# Point mutations in a minibinder against a hydrogenase maturation protease

The target was a bacterial hydrogenase maturation protease, possibly represented here by a single domain. Its binding site combined helices and loops, with hydrophobic side chains lying alongside acidic and other polar groups.

Target sequence: MSTLVIGYGNPGRLDDGLGPAFAERIQGLDLPGVTVESNYQLNIEDAELVSRYDTVVFADASVDAAEPFDFLPLEKKAPMVGFSSHSITAESLLGLAEELFGGTPKAFAMAIRGYDFDEFGEYLSPSAAANLERSVECFGHWVESVR

Starting minibinder, 94 residues: SDRMFDVAIELLAEFLKVVENERDRRALAFLARVTREYKANRAQVTPRQIELLIKLVIALVSEILVYYPDNRKARRLLRELKEEFDEFRRENHQ

Computed backbone of the complex, before any changes:
């Protein structure tokens, strides 16, 4: 019923902006029951937000995803013992959501294939932009099919 | 115990006075709020939930303290929190 989309990555580093770009595109579709968040990285405080939804989709850039993207179920992992201030993985965040707040959303990763990451720039490579379009279309069909 | 929660809350508040990094501030504020909620709702949380929460507090504060070596109050509070946490674990390990 309720769906949270979290797009994460650095929009100032070319294709590392794919996650936030995905979030922006989904926000623009104004889909019923879909809440959208965007950030540079996943943070521990996101565990509470995540715990409140039936379904969560984590979207980010991936150099290893199949072209144009992978959209796959995501399983929780035991929460990290050595916390780092730099980032938390989506799997560990799901573990925190359950352990701290009792939330057990169904989770998916939207891993969007990217190519260029090493320069400053607030644009996506042409191939990444095409992959983004395909991922947005996939999500739109998927969310309609699970309603 | 209430003392463990009180020390954790005071320690987090001490860092919120001085830390300027926005990411660290958000994490500190988050943990402070959750710690207060756990204290207030003790009957509805398990020892394992409390253990995880306090481990996160200790981990975050220990990482940040590296950048604030002269804060003697924070160092004292962290040591006290670790002592209270060790006692908590002994009481709940059996």
């Amino acid at each position: 019923m309720s769906t949270l989309v979290i797009g994460y990555g650095n929009p100032g580093r070319l294709d590392d902006g794919l996650g936030p770009a995905f979030a922006e595109r989904i926000q623009g579709l104004d889909l019923p029951g879909v809440t959208v968040e965007s950030n540079y990285q996943l943070n521990i405080e996101d565990a509470e937000l995540v715990s409140r939804y039936d379904t969560v989709v984590f979207a980010d850039a991936s150099v290893d995803a199949a072209e144009p993207f992978d959209f796959l179920p995501l399983e929780k992992k035991a929460p990290m013992v050595g916390f780092s201030s730099h980032s938390i993985t989506a799997e560990s965040l799901l573990g925190l959501a359950e352990e701290l707040f009792g939330g057990t959303p169904k989770a998916f990763a939207m891993a969007i294939r990217g190519y260029d990451f090493d320069e400053f720039g607030e644009y996506l490579s042409p191939s990444a932009a095409a992959n983004l379009e395909r991922s947005v279309e996939c999500f739109g069909h998927w969310v309609e099919s699970v309603r | 115990s209430d003392r463990m929660f009180d020390v954790a809350i005071e320690l987090l508040a001490e860092f919120l006075k001085v830390v300027e990094n926005e990411r660290d501030r958000r994490a500190l504020a988050f943990l402070a709020r959750v710690t207060r909620e756990y204290k207030a709702n003790r009957a509805q949380v398990t020892p394992r939930q409390i253990e995880l929460l306090i481990k996160l507090v200790i981990a975050l504060v220990s990482e940040i303290l590296v950048y604030y070596p002269d804060n003697r109050k924070a160092r004292r509070l962290l040591r006290e929190l670790k002592e209270e946490f060790d006692e908590f674990r002994r009481e709940n390990h059996q």

The target's helices contributed I44, E45, E48, L96, E99, L100 and F101 to the site, and its loops contributed Q41, N43, P79, M80, F83, S84, S85 and H86. The binder faced this surface with its second and third helices.

All structures and effects on binding described here were computed, and none was measured in an experiment. Each variant was compared with the parent, meaning the best design at that point. Below, target residues are labelled as such, and all others belong to the binder.

## V34->L

Relative to the parent, V34->L was predicted to favor complex formation with the target. V34, in helix 2, had rested against target F101, and leucine kept that partner. Its extra carbon and longer reach may have given a better fit against the aromatic ring. A close approach between the negative charges of E37 and target E48 also disappeared, so relief of repulsion could have contributed. L34 was carried forward.

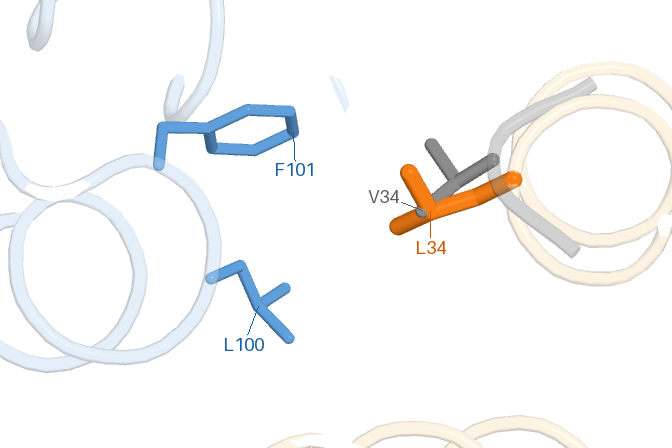
V34->L, with the old side chain in gray, the new one in orange, and target L100 and F101 in blue. The close-ups each come from a single predicted structure, whose polar contacts are dashed; the text goes by what most predictions agree on, which may be fewer bonds.

## R48->K

Following R48->K, the modelled complex showed essentially unchanged binding. R48, in helix 3, had lain against target E99 and formed a salt bridge with it, whereas lysine only grazed that residue. The positive charge remained, which suggested that the exact arginine geometry mattered little here. The parent kept R48.

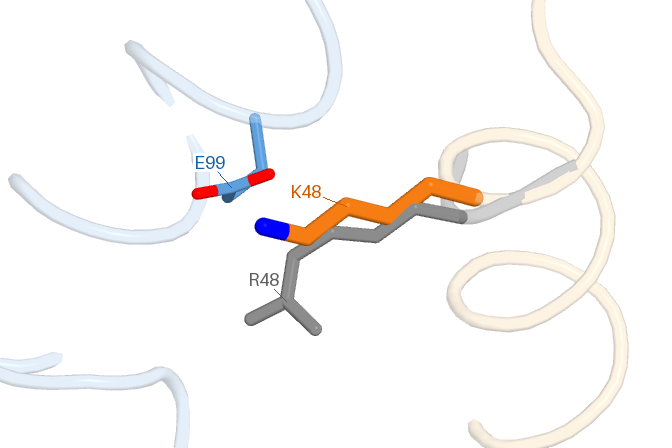
R48->K beside target E99.

## F30->G

With F30->G, predicted binding to the target dropped sharply. In the parent, this helix 2 phenylalanine had nestled against target I44, E45 and F101, bridging separate helical parts of the site. The glycine variant could not be placed reliably on the target, so its contacts could not be interpreted. Removing the ring probably left a large gap in the interface, and the flexibility of glycine may also have weakened the helix. F30 was retained.

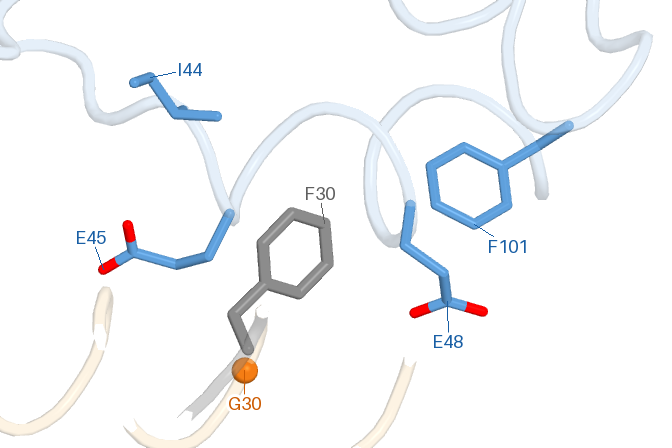
F30->G with target I44, E45, E48 and F101.

## A27->V

The A27->V variant may well bind the target less tightly than the parent, according to the prediction. The methyl group of A27, in helix 2, had fitted against target I44. Valine lost that contact and only brushed target E45 and S85, while F30 and L31 also came away from target I44. The branched side chain was probably too bulky for this spot and disturbed the fit of its neighbours. The mutation was not kept.

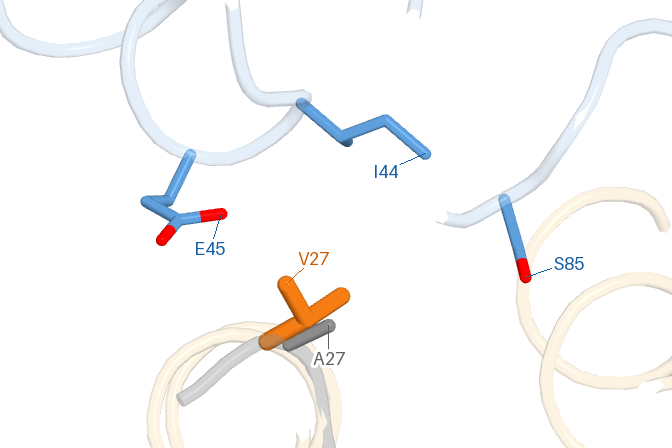
A27->V near target I44, E45 and S85.

## S62->E

Compared with the parent, S62->E seemed to favor complex formation in the model. Neither serine nor glutamate at this helix 3 position made a persistent contact with the target, so the contacts did not explain the gain. Glutamate generally suits a helix better than serine does, which made an effect within the binder one untested possibility. E62 joined L34 in the new parent.

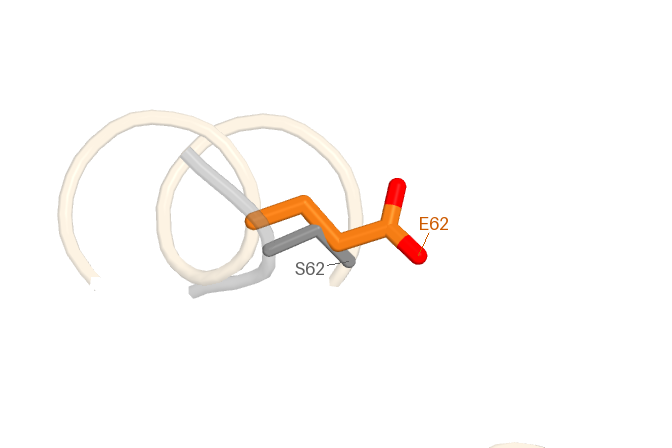
S62->E, with no target residue near enough to be drawn.

## A27->F

After A27->F, the complex showed severely impaired binding in the prediction. Where alanine had touched target I44, phenylalanine reached target I44, E45 and H86. However, F30 and L31 lost their contacts with target I44, and L56 in the next helix separated from target L96. As with valine, a larger side chain appeared to disrupt the surrounding packing, and the ring's own new contacts evidently did not compensate. A27 stayed in place.

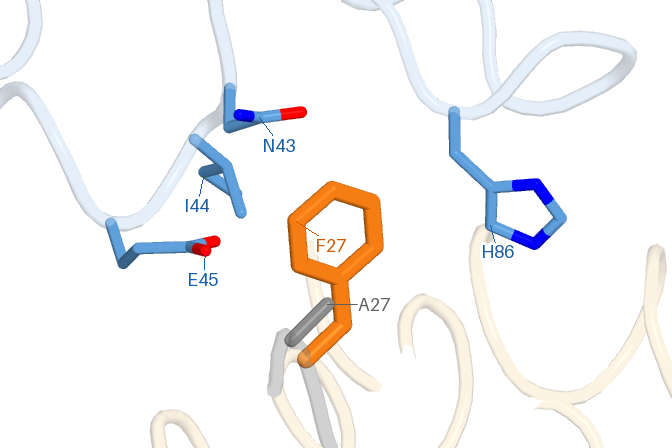
A27->F among target N43, I44, E45 and H86.

## L52->K

Computed binding fell steeply with L52->K. From helix 3, leucine had spanned target P79, M80, L96, E99 and L100, a largely nonpolar patch. Lysine kept only the contact with target E99. The R48 salt bridge to target E99 and the Q49 hydrogen bond to that residue's backbone were both lost, as was the contact of A59 with target F83.

New contacts appeared between L34 and target L100, and between E63 and target G82 and F83. Even so, a charged side chain seemed a poor replacement for leucine on this patch, despite the opposite charge nearby. L52 was retained.

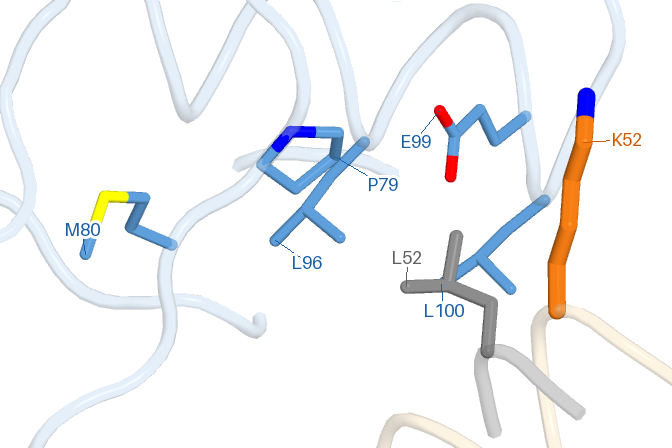
L52->K with target P79, M80, L96, E99 and L100.

## K55->N

Taken alone, the K55->N variant was expected to bind about as tightly as the parent. K55, in helix 3, had made only glancing contact with target M80, while asparagine settled against it. A small polar amide probably gained little from lying against a nonpolar methionine. The parent remained unchanged, with K55.

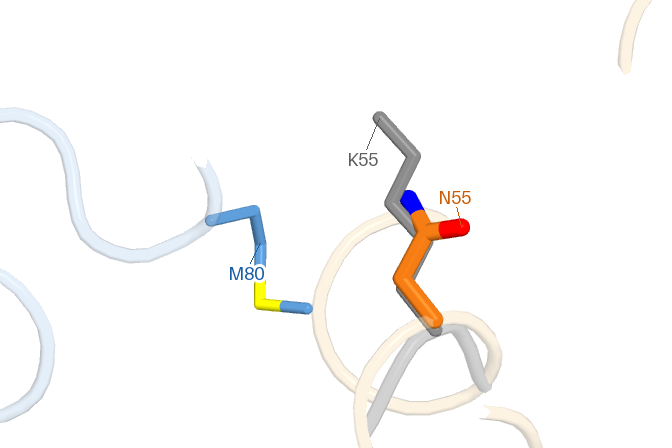
K55->N next to target M80.

## L56->E

Relative to the parent, L56->E was predicted to strongly disfavor complex formation. L56 sat one turn along helix 3 from L52, in contact with target M80, F83 and L96. Glutamate gave up those partners and touched target I44 instead. At the same time, A27 and L31 lost target I44, and A59 lost target F83. The likely cost was placing a carboxylate, which prefers water, among hydrophobic side chains, with effects that spread to both binding helices. The mutation was discarded.

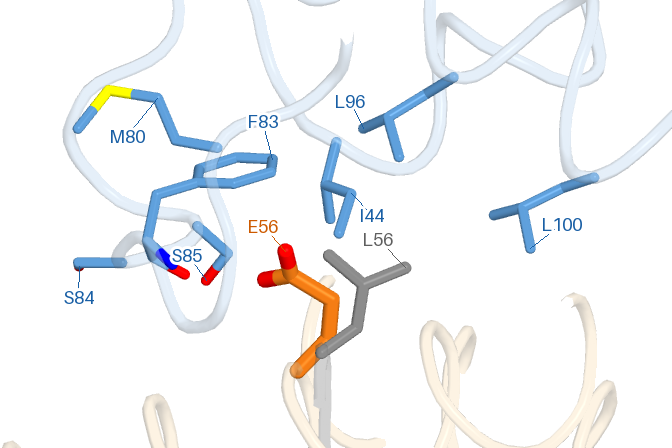
L56->E with nearby target residues, including I44, M80, F83 and L96.

## R26->Y

Following R26->Y, the modelled complex showed impaired binding. R26, in helix 2, had formed a salt bridge with target E45, which tyrosine scarcely reached. Tyrosine can donate a hydrogen bond but carries no positive charge, so loss of the ion pair was the simplest explanation. R26 was kept.

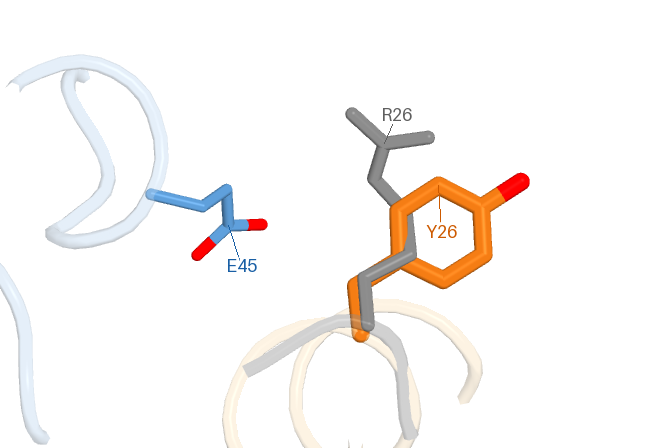
R26->Y beside target E45.

## E63->V

Predicted binding dropped with E63->V. This helix 3 glutamate had lain along target S84 and S85, making hydrogen bonds to target S85 and H86, including the backbone of the serine. Valine touched target F83 instead, and A59 gained a contact with target V81. These nonpolar contacts apparently could not replace a carboxylate that accepted hydrogen bonds from the polar stretch of the loop. E63 was retained.

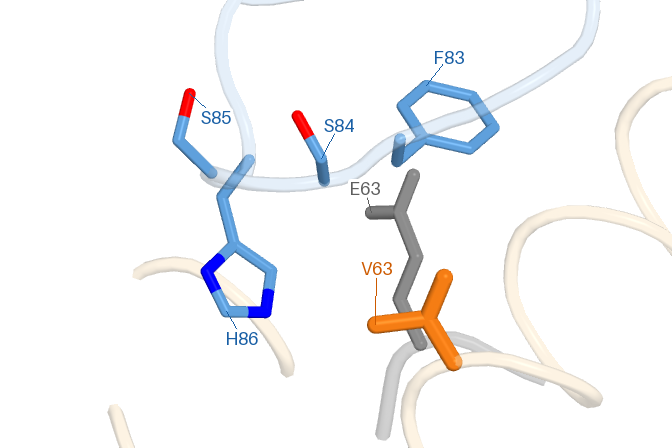
E63->V with target F83, S84, S85 and H86.

## Y38->V

On the computed result, the Y38->V variant may well bind less tightly than the parent. Y38, in helix 2, had made a hydrogen bond to the backbone of target L100. Valine, much shorter and lacking a hydroxyl, made no lasting contact with the target. The lost bond, the smaller size and valine's modest helix preference were all possible contributors that this variant could not separate. Y38 was kept.

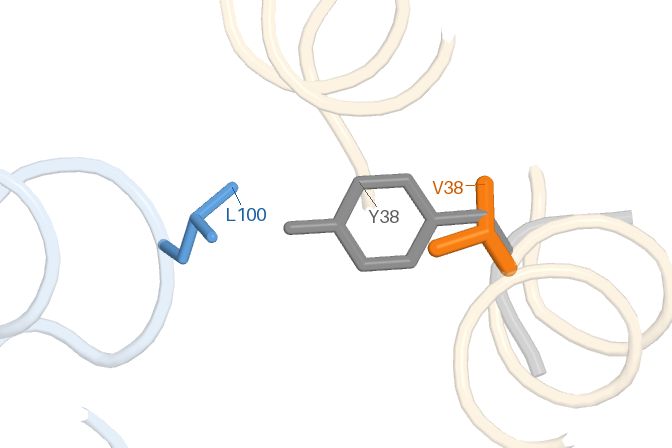
Y38->V near target L100.

## Y38->I

Against the same parent, Y38->I seemed to leave predicted complex formation unaffected. Like valine, isoleucine lost the hydrogen bond to the backbone of target L100 and found no stable partner on the target. Loss of that bond alone therefore could not account for the valine result, and the contacts did not distinguish the two variants. Isoleucine's greater bulk or somewhat better helix preference may have supported the binder's own structure. With no gain, the parent kept Y38.

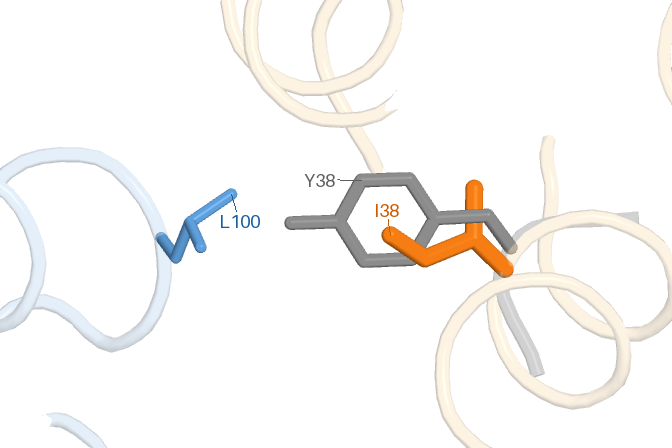
Y38->I near target L100.

## F30->L

After F30->L, the complex showed greatly impaired binding in the model. Leucine still touched target E45 but no longer reached target I44 or F101. Hydrogen bonds from R23 to target Q41 and from E63 to the backbone of target S85 were lost, along with the contact of L56 with target L96. R26 gained packing against target E45, and E63 against target F83. Together with the glycine result, this suggested that the position depended on the size and flat shape of the ring, and that hydrophobicity alone was insufficient. F30 stayed.

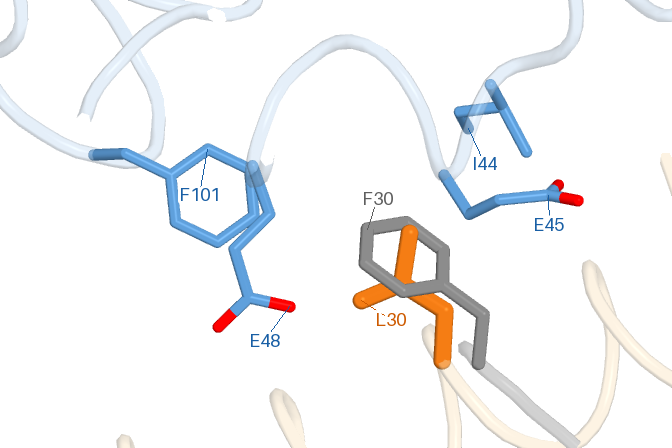
F30->L with target I44, E45, E48 and F101.

## R26->L

Given R26->L, computed binding to the target declined. The salt bridge to target E45 gave way to a marginal contact, and L56 separated from target L96. An aliphatic and an aromatic replacement had now both fared worse than arginine, consistent with a preference for positive charge opposite this glutamate. The mutation was not carried forward.

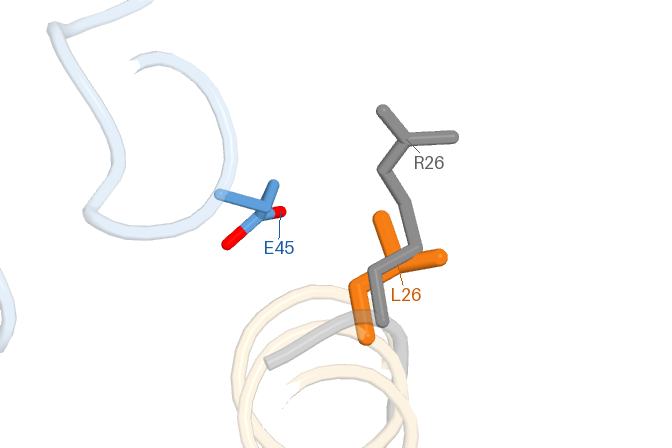
R26->L beside target E45.

## The design with V34->L and S62->E

The best design overall carried V34->L and S62->E. It was predicted to bind far better than the starting minibinder, and its interface was modelled with confidence.

Final sequence: SDRMFDVAIELLAEFLKVVENERDRRALAFLARLTREYKANRAQVTPRQIELLIKLVIALVEEILVYYPDNRKARRLLRELKEEFDEFRRENHQ

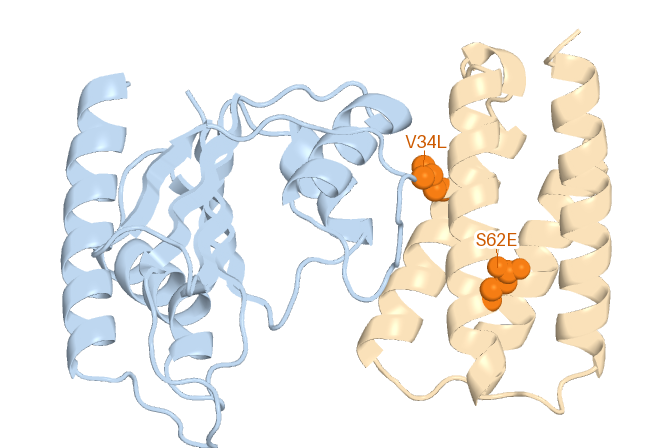
The whole final complex, with the target in pale blue, the binder in pale orange, and the side chains changed by V34->L and S62->E as orange spheres.

## What the predictions favored against this target

The predictions favored a closely fitted hydrophobic centre shared between two binder helices. On helix 2, this meant a small alanine at position 27 against target I44, phenylalanine at 30 spanning target I44 and F101, and leucine in preference to valine at 34. On helix 3, it meant leucines at 52 and 56, together covering the patch formed by target P79, M80, F83, L96 and L100.

Around that centre, they favored matched polar groups: arginine at 26 opposite target E45, and glutamate at 63 accepting hydrogen bonds from target S85 and H86. Glutamate was also preferred to serine at 62, without any persistent target contact. Lysine at 48, asparagine at 55 and isoleucine at 38 were tolerated but brought no gain.

The changes most strongly disfavored were replacing the ring at 30 with a smaller residue, putting a bulky ring at 27, and introducing charge at 52 or 56. The predictions also argued against valine at 27 or 38, and against trading the charged side chains at 26 and 63 for hydrophobic ones.